What makes a minibinder better against the HEPN domain-containing protein from Verrucomicrobiota?

Target sequence: MTQPHSASAEKESLKLVEDFNDELTHALDSLGKKKPDPDTLINRYRFWSAKHLQRACAGFVLLRRSGYIDSSKFLVRPSLEMFIRLETARQHPDLFYRIAAKEHRRDAQLLRERDKLLKDNSEEDWKTFEENWKRFVDAFTKEFPDVTKSDDDLDMASAAKKAGLESFYGSHYRIYSQYTHGALRASMGYLDPATDPEDNRIMSICALAALEALISIGAKSPNQDSLEARIPRFSE
Starting design, a 74-residue minibinder: MRRSRTTLQAYFVYFVDTLLDHAAAQGMSPRRLSRFVRFIERFIRMLEEHFDPEIIERLRRRFEAFLERVRRRR

Folding the sequences together gives this model.
């Protein structure tokens, strides 16, 4: 049985997500077709992640208002991932770049595994590709050894910890991963509805980070401060 | 089709671009920059025999952006 205050709080917190979505739309429109300046990986990520977060907010509001609460939770995990990367880019850009480089190398290796199966490239093409990659890394490392440094613990958990988000990561990110990965608990609808109010708050926090990212690359957001002030406070 | 090959070459561009952006944030002495420029020029010429022309052009643009950022930082 829900109480009247719970229903009113849900409506108000979901309205905040919608107002953030409206503000994100305005901020994106204010950039027009300009490329970020400087045109760096971080600024491109700021733009594209904010665009995806705006779409996630819009989809989240639509699903919640249509009564699809469980489905809306699927959008929270990817929003949290983008939030953590945006905070890493803001607070520890060296870590952001090192994680990105590691992921690009891993993704190329995974694509090679696929191409071996599909026989899309000759073995000679692969050998030449890998030799040129190695030559570049070796030469680059002579000039910038810290840039190519590879650590085994460069991952999302480490990024969250360095950005001061460890408790947030532990209390939220792992739970929502069950939805994204189709875990038994999410698939069978066992999820605790007591977490539903937190969904709205998390989406607003992610949207604020997206707004801050857009402002850092030149967008206009006249309502940022008033929206931030409306985010409910939690211990933790 | 060549889509798979171009996709793989694009990941190399993303990787190079990431390293260049990171290095530009650190800065580079004029002597180190001169050595690195010569290496990059040789490297791009070597790749022209094996990489799609559009990928080579993307690499050239990222290298020029790197040089501009390093020079501006001073």

All structures and effects described here are what a structure prediction model expects, not measurements, and may not reflect real binding.

The first mutant was S4V, near the start of the binder's helix 1. Ser4 hydrogen-bonded to the target's Arg114 and Asp115 and lay against its Asp120. Predicted binding was weaker than for the starting design, which therefore remained the best design so far. Val4 rested on the target's Trp126 instead, and the hydrogen bonds were gone. Valine has no polar group to replace them, which probably outweighed new salt bridges from the binder's Arg5 to the target's Asp115 and Asp120.

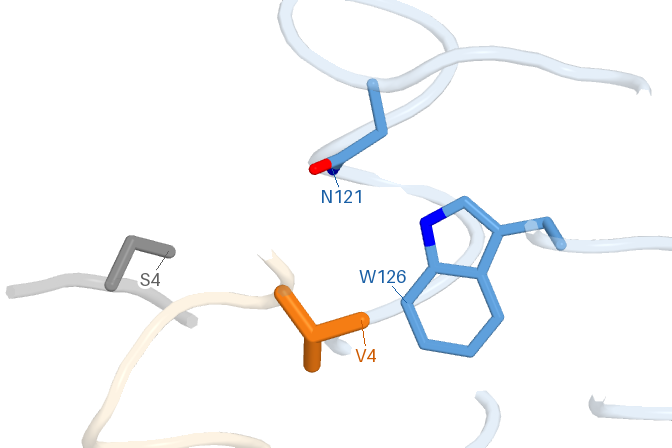
Close-up of S4V, with the old side chain gray, the new one orange and the target's Asn121 and Trp126 blue; the old binder is laid onto the new pose. Each close-up shows one of several predicted models, with close polar atoms joined by dashes; some don't hold up in repeat predictions, and the text doesn't count them.

Next came F39H, in the middle of helix 2. Phe39 packed against Phe136 and Ala139 of the target. The mutant came out behind in the prediction and was dropped. His39 kept the contact with Ala139 but lost Phe136, perhaps because histidine is more polar and a poorer partner for a greasy aromatic surface.

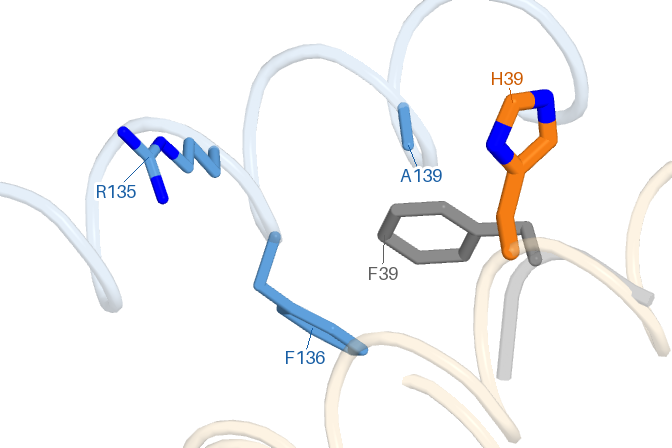
Close-up of F39H with the target's Arg135, Phe136 and Ala139.

V16E changed a helix 1 residue that sat against the target's Phe136. The calculation strongly disfavored it, so Val16 stayed. The model could no longer place the binder with confidence, so there are no new contacts to read. The likely problem is a negative charge facing a nonpolar ring.

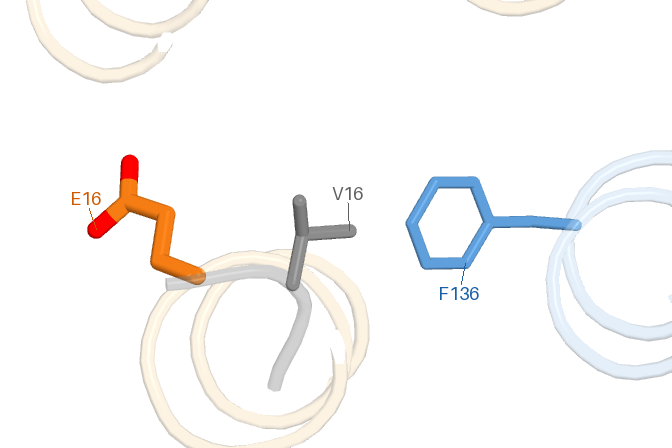
Close-up of V16E beside the target's Phe136, with the mutant laid onto the earlier design's pose.

R32E reversed a charge at the start of helix 2, where the Arg32 side chain hydrogen-bonded to the backbone of the target's Glu143. The result was a large predicted loss, and the replacement was not kept. Here too the binder had no reliable placement. Repulsion between Glu32 and the acidic Glu143 is a reasonable suspect.

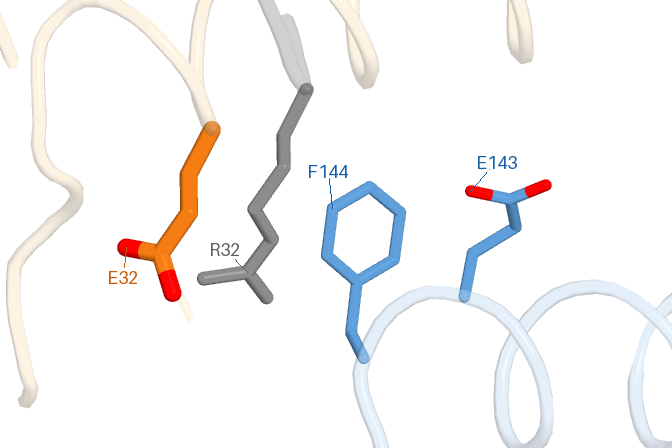
Close-up of R32E with the target's Glu143 and Phe144.

R5N was made near the start of helix 1. Arg5 only grazed the target's Asn121 and Asp125. Even so, the replacement was computed to be unfavorable, and the best design so far was still the starting one. Asn5 touched Asn121 lightly and no longer reached Asp125. Asparagine lacks the positive charge that suits an acidic neighbor, which may be the reason.

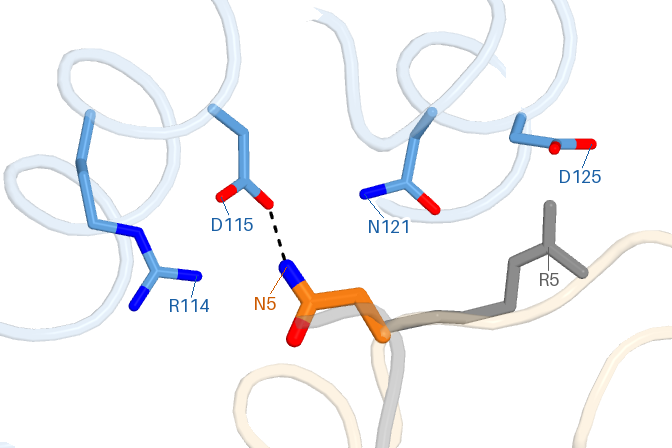
Close-up of R5N with the target's Arg114, Asp115, Asn121 and Asp125.

F15L came next, in the middle of helix 1. Phe15 packed against the target's Ala101, His104, Trp133 and Val137. Predicted binding was essentially unchanged, so Phe15 was retained. Leu15 touched His104, Phe129 and Trp133. Nearby, the binder's Tyr11 gained side-chain hydrogen bonds to the backbone of the target's His104 and Ala108, while Thr7 and Leu8 lost packing. Leucine is still nonpolar, which may be why the swap was tolerated.

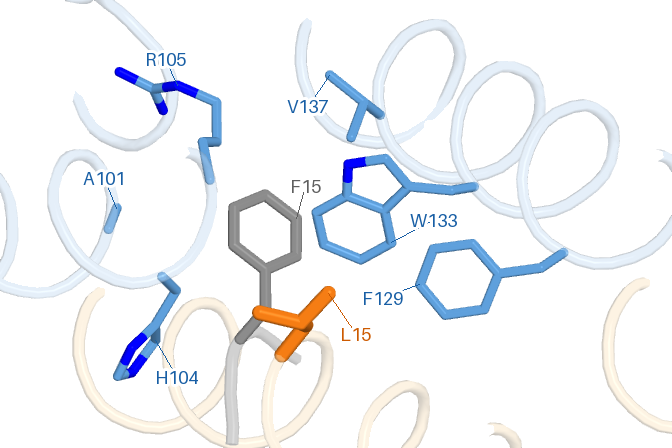
Close-up of F15L with the target's Ala101, His104, Arg105, Phe129, Trp133 and Val137.

In H22Y, the replaced residue was a histidine toward the end of helix 1. It hydrogen-bonded to the target's Asp94 and packed on Asp94, Tyr97, Arg98 and Val147. The mutant was disfavored by the calculation and went no further. Tyr22 kept all that packing and added Phe140 and Phe144, but the hydrogen bond to Asp94 disappeared. That loss may have mattered more than the extra aromatic contact.

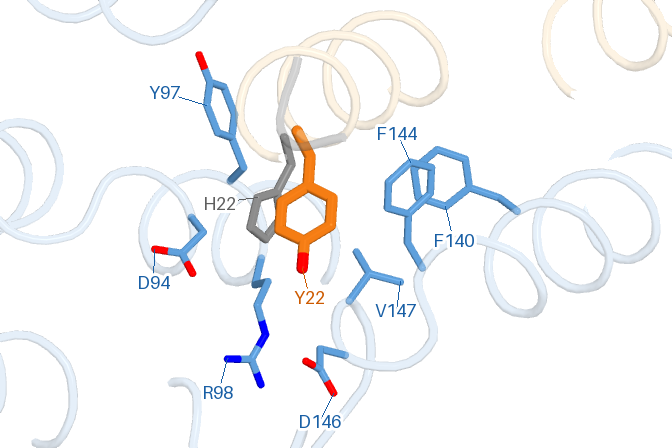
Close-up of H22Y with the target's Asp94, Tyr97, Arg98, Phe140, Phe144, Asp146 and Val147.

D17W removed a helix 1 acid that formed a salt bridge with the target's Arg44. It made no clear difference to predicted binding, and Asp17 stayed in place. Trp17 lay across the target's Thr40, Leu41 and Arg44. Broad packing by the large ring seems to have made up for the lost charge pair.

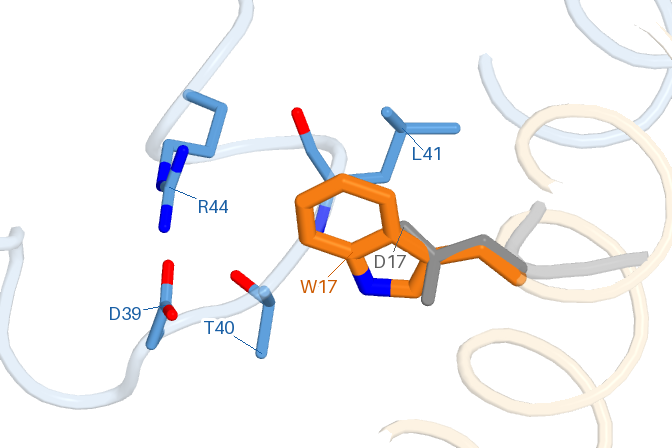
Close-up of D17W with the target's Asp39, Thr40, Leu41 and Arg44.

R32S returned to the start of helix 2 and the side chain that hydrogen-bonded to the backbone of the target's Glu143. The mutant fell behind in the prediction, though not as far as R32E had, and it was set aside. Ser32 made only slight contact with Glu143. Serine is short and uncharged, so it probably cannot replace arginine beside an acid, but at least it does not repel one.

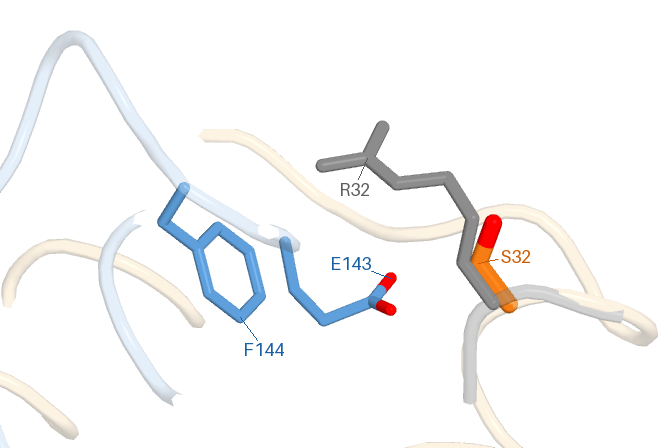
Close-up of R32S with the target's Glu143 and Phe144.

Y11K replaced a helix 1 tyrosine that packed against the target's Asp107 and Leu111. The prediction showed no real change, and Tyr11 was kept. Lys11 touched the same two residues. Its positive charge suits Asp107, which may offset the loss of the aromatic ring.

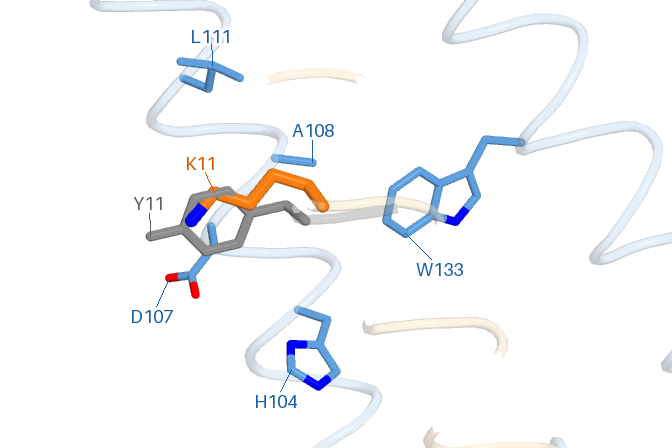
Close-up of Y11K with the target's His104, Asp107, Ala108, Leu111 and Trp133.

T18W put the largest side chain where helix 1 had a small one. Thr18 packed against the target's Leu41, Tyr97, Ala100 and Ala101 and hydrogen-bonded to His104. A steep predicted loss followed, so Thr18 remained. The model gave no trustworthy pose for the mutant. Tryptophan is probably too bulky for a spot lined by two alanines.

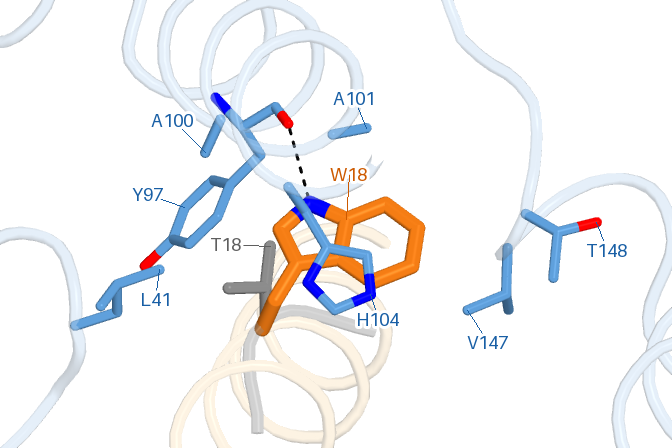
Close-up of T18W with the target's Leu41, Tyr97, Ala100, Ala101, His104, Val147 and Thr148.

S4G went back to Ser4, with its hydrogen bonds to the target's Arg114 and Asp115 and its packing on Asp120. This mutant came out ahead in the prediction and became the best design so far, so everything after it carries Gly4. Gly4 itself made only light contact with the target's Asp120 and Asn121. Next to it, however, the backbone of the binder's Arg5 gained a hydrogen bond to Asn121, and Arg5 now packed on Asp125. Having no side chain at position 4 may allow this closer approach, whereas valine offered bulk without polarity.

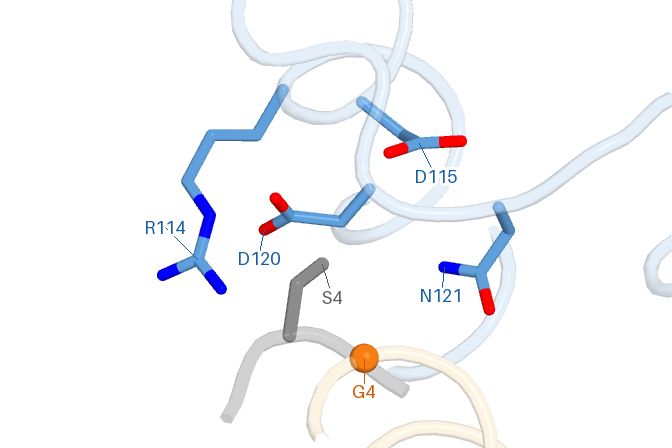
Close-up of S4G with the target's Arg114, Asp115, Asp120 and Asn121.

D21L, made on the Gly4 design, altered a helix 1 acid. Asp21 packed on the target's Thr40 and Tyr97, and its side chain hydrogen-bonded to the backbone of Leu41. The predicted loss was large, and Asp21 stayed. No dependable pose came back. Leucine cannot form that hydrogen bond, which is the simplest explanation.

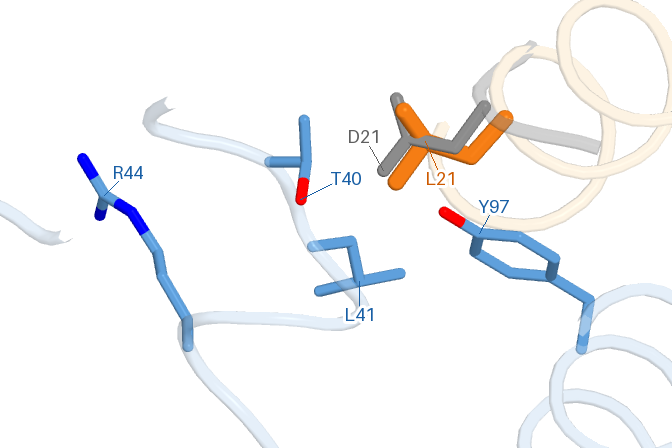
Close-up of D21L with the target's Thr40, Leu41, Arg44 and Tyr97.

M1S changed the first residue of the binder, which had no steady contact with the target. Predicted binding was weaker, and the Gly4 design stood. Yet Ser1 gained hydrogen bonds to the backbone of the target's Asp120, from both its own backbone and its side chain. Some packing by Leu8 and Tyr11 was lost elsewhere, but the contacts do not clearly explain the result.

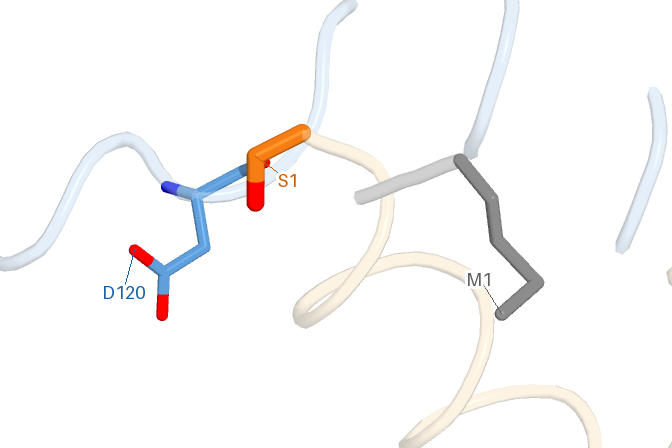
Close-up of M1S with the target's Asp120, the old binder laid onto the new pose.

A65R was placed in helix 3, where Ala65 had no steady contact with the target. It was computed to be unfavorable and was not adopted. Arg65 formed a salt bridge with the target's Asp39 but also sat near Arg44, which carries the same charge. That repulsion may have canceled the benefit, and the binder's Arg5 also lost its contacts with Asp125.

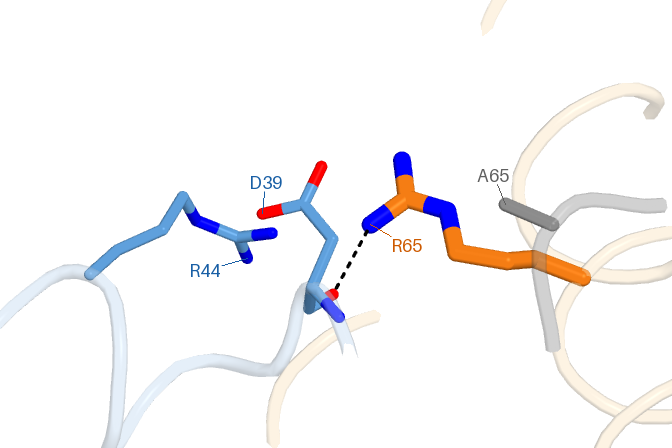
Close-up of A65R with the target's Asp39 and Arg44.

L47V trimmed a side chain toward the end of helix 2 that packed on the target's Asn132. The calculation disfavored it heavily, and Leu47 was kept. Val47 still touched Asn132. Arg5 lost its salt bridge with the target's Asp125, and Tyr11 lost packing on Ala108 and Trp133, but these changes do not fully account for so large a drop.

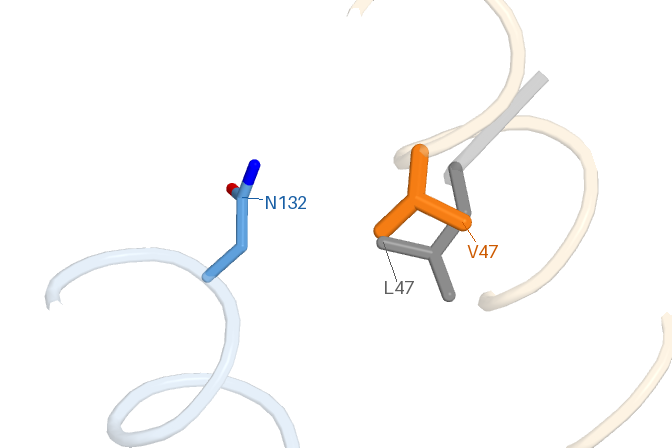
Close-up of L47V with the target's Asn132.

F15Y revisited position 15, where Phe15 in the Gly4 design packed on the target's Ala101, His104, Arg105, Trp133, Phe136 and Val137. The replacement was favored by the calculation, and the best design so far now carried both Gly4 and Tyr15. Tyr15 kept Ala101, Trp133, Phe136 and Val137 but gave up His104 and Arg105. Tyrosine preserves the aromatic ring and adds a polar group, though the contacts at this position do not show why it did better.

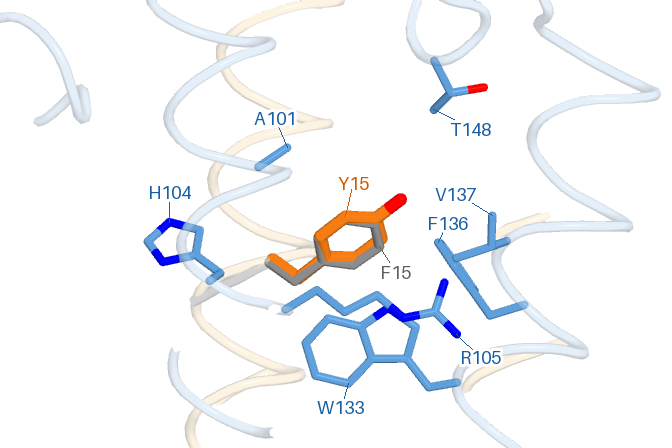
Close-up of F15Y with the target's Ala101, His104, Arg105, Trp133, Phe136, Val137 and Thr148.

D21G tested Asp21 again, now on the Gly4 and Tyr15 design. The old side chain packed on the target's Thr40 and Tyr97 and hydrogen-bonded to the backbone of Leu41. Predicted binding was much weaker, and Asp21 stayed. Gly21 only brushed Tyr97. With no side chain, glycine cannot make the hydrogen bond to Leu41, and the binder's His22 lost its own to Asp94 as well.

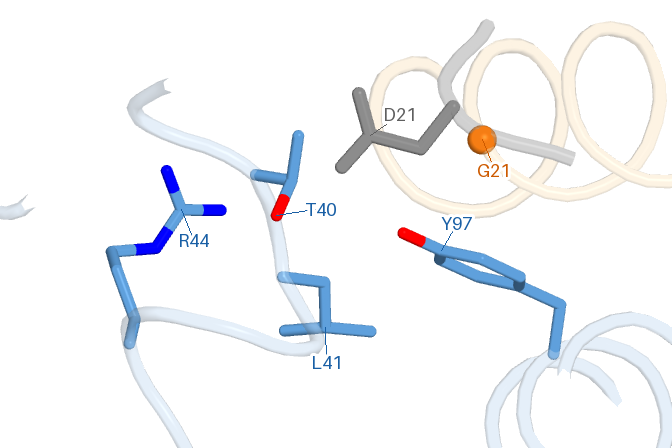
Close-up of D21G with the target's Thr40, Leu41, Arg44 and Tyr97.

The best design overall is therefore the starting binder with S4G + F15Y, a large predicted gain over where it began.

Final design: MRRGRTTLQAYFVYYVDTLLDHAAAQGMSPRRLSRFVRFIERFIRMLEEHFDPEIIERLRRRFEAFLERVRRRR

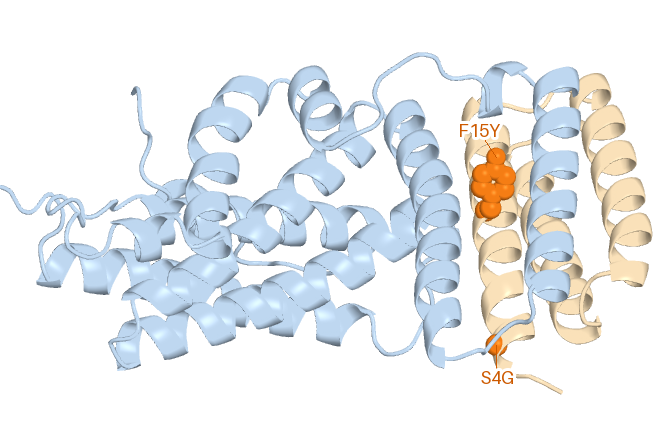
The whole final complex, with the target pale blue, the binder pale orange and the side chains that differ from the start shown as orange spheres.

What does this target seem to want? The predictions favor a helix 1 that fits closely and keeps its polar contacts. Position 21 needs an aspartate to hydrogen-bond to the backbone of the target's Leu41, since both leucine and glycine were costly. Position 18 suits a small side chain such as threonine against Ala100 and Ala101, and position 22 a histidine that can reach Asp94. Position 16 should stay nonpolar against Phe136. Position 15 accepts leucine or phenylalanine about equally, with tyrosine ahead, although tyrosine was tried only alongside Gly4. Position 4 does best with glycine; valine was worse than serine. Positions 11 and 17 are more forgiving, at least for the single replacement tried at each.

On helix 2, keep arginine at position 32 near the target's acidic Glu143, phenylalanine at 39 against Phe136, and leucine at 47, though the reason for the last is unclear. Arginine at position 5 also suits the acidic patch around Asp125. Avoid acids facing Phe136 or Glu143, bulk against the two alanines, and new positive charge near the target's Arg44.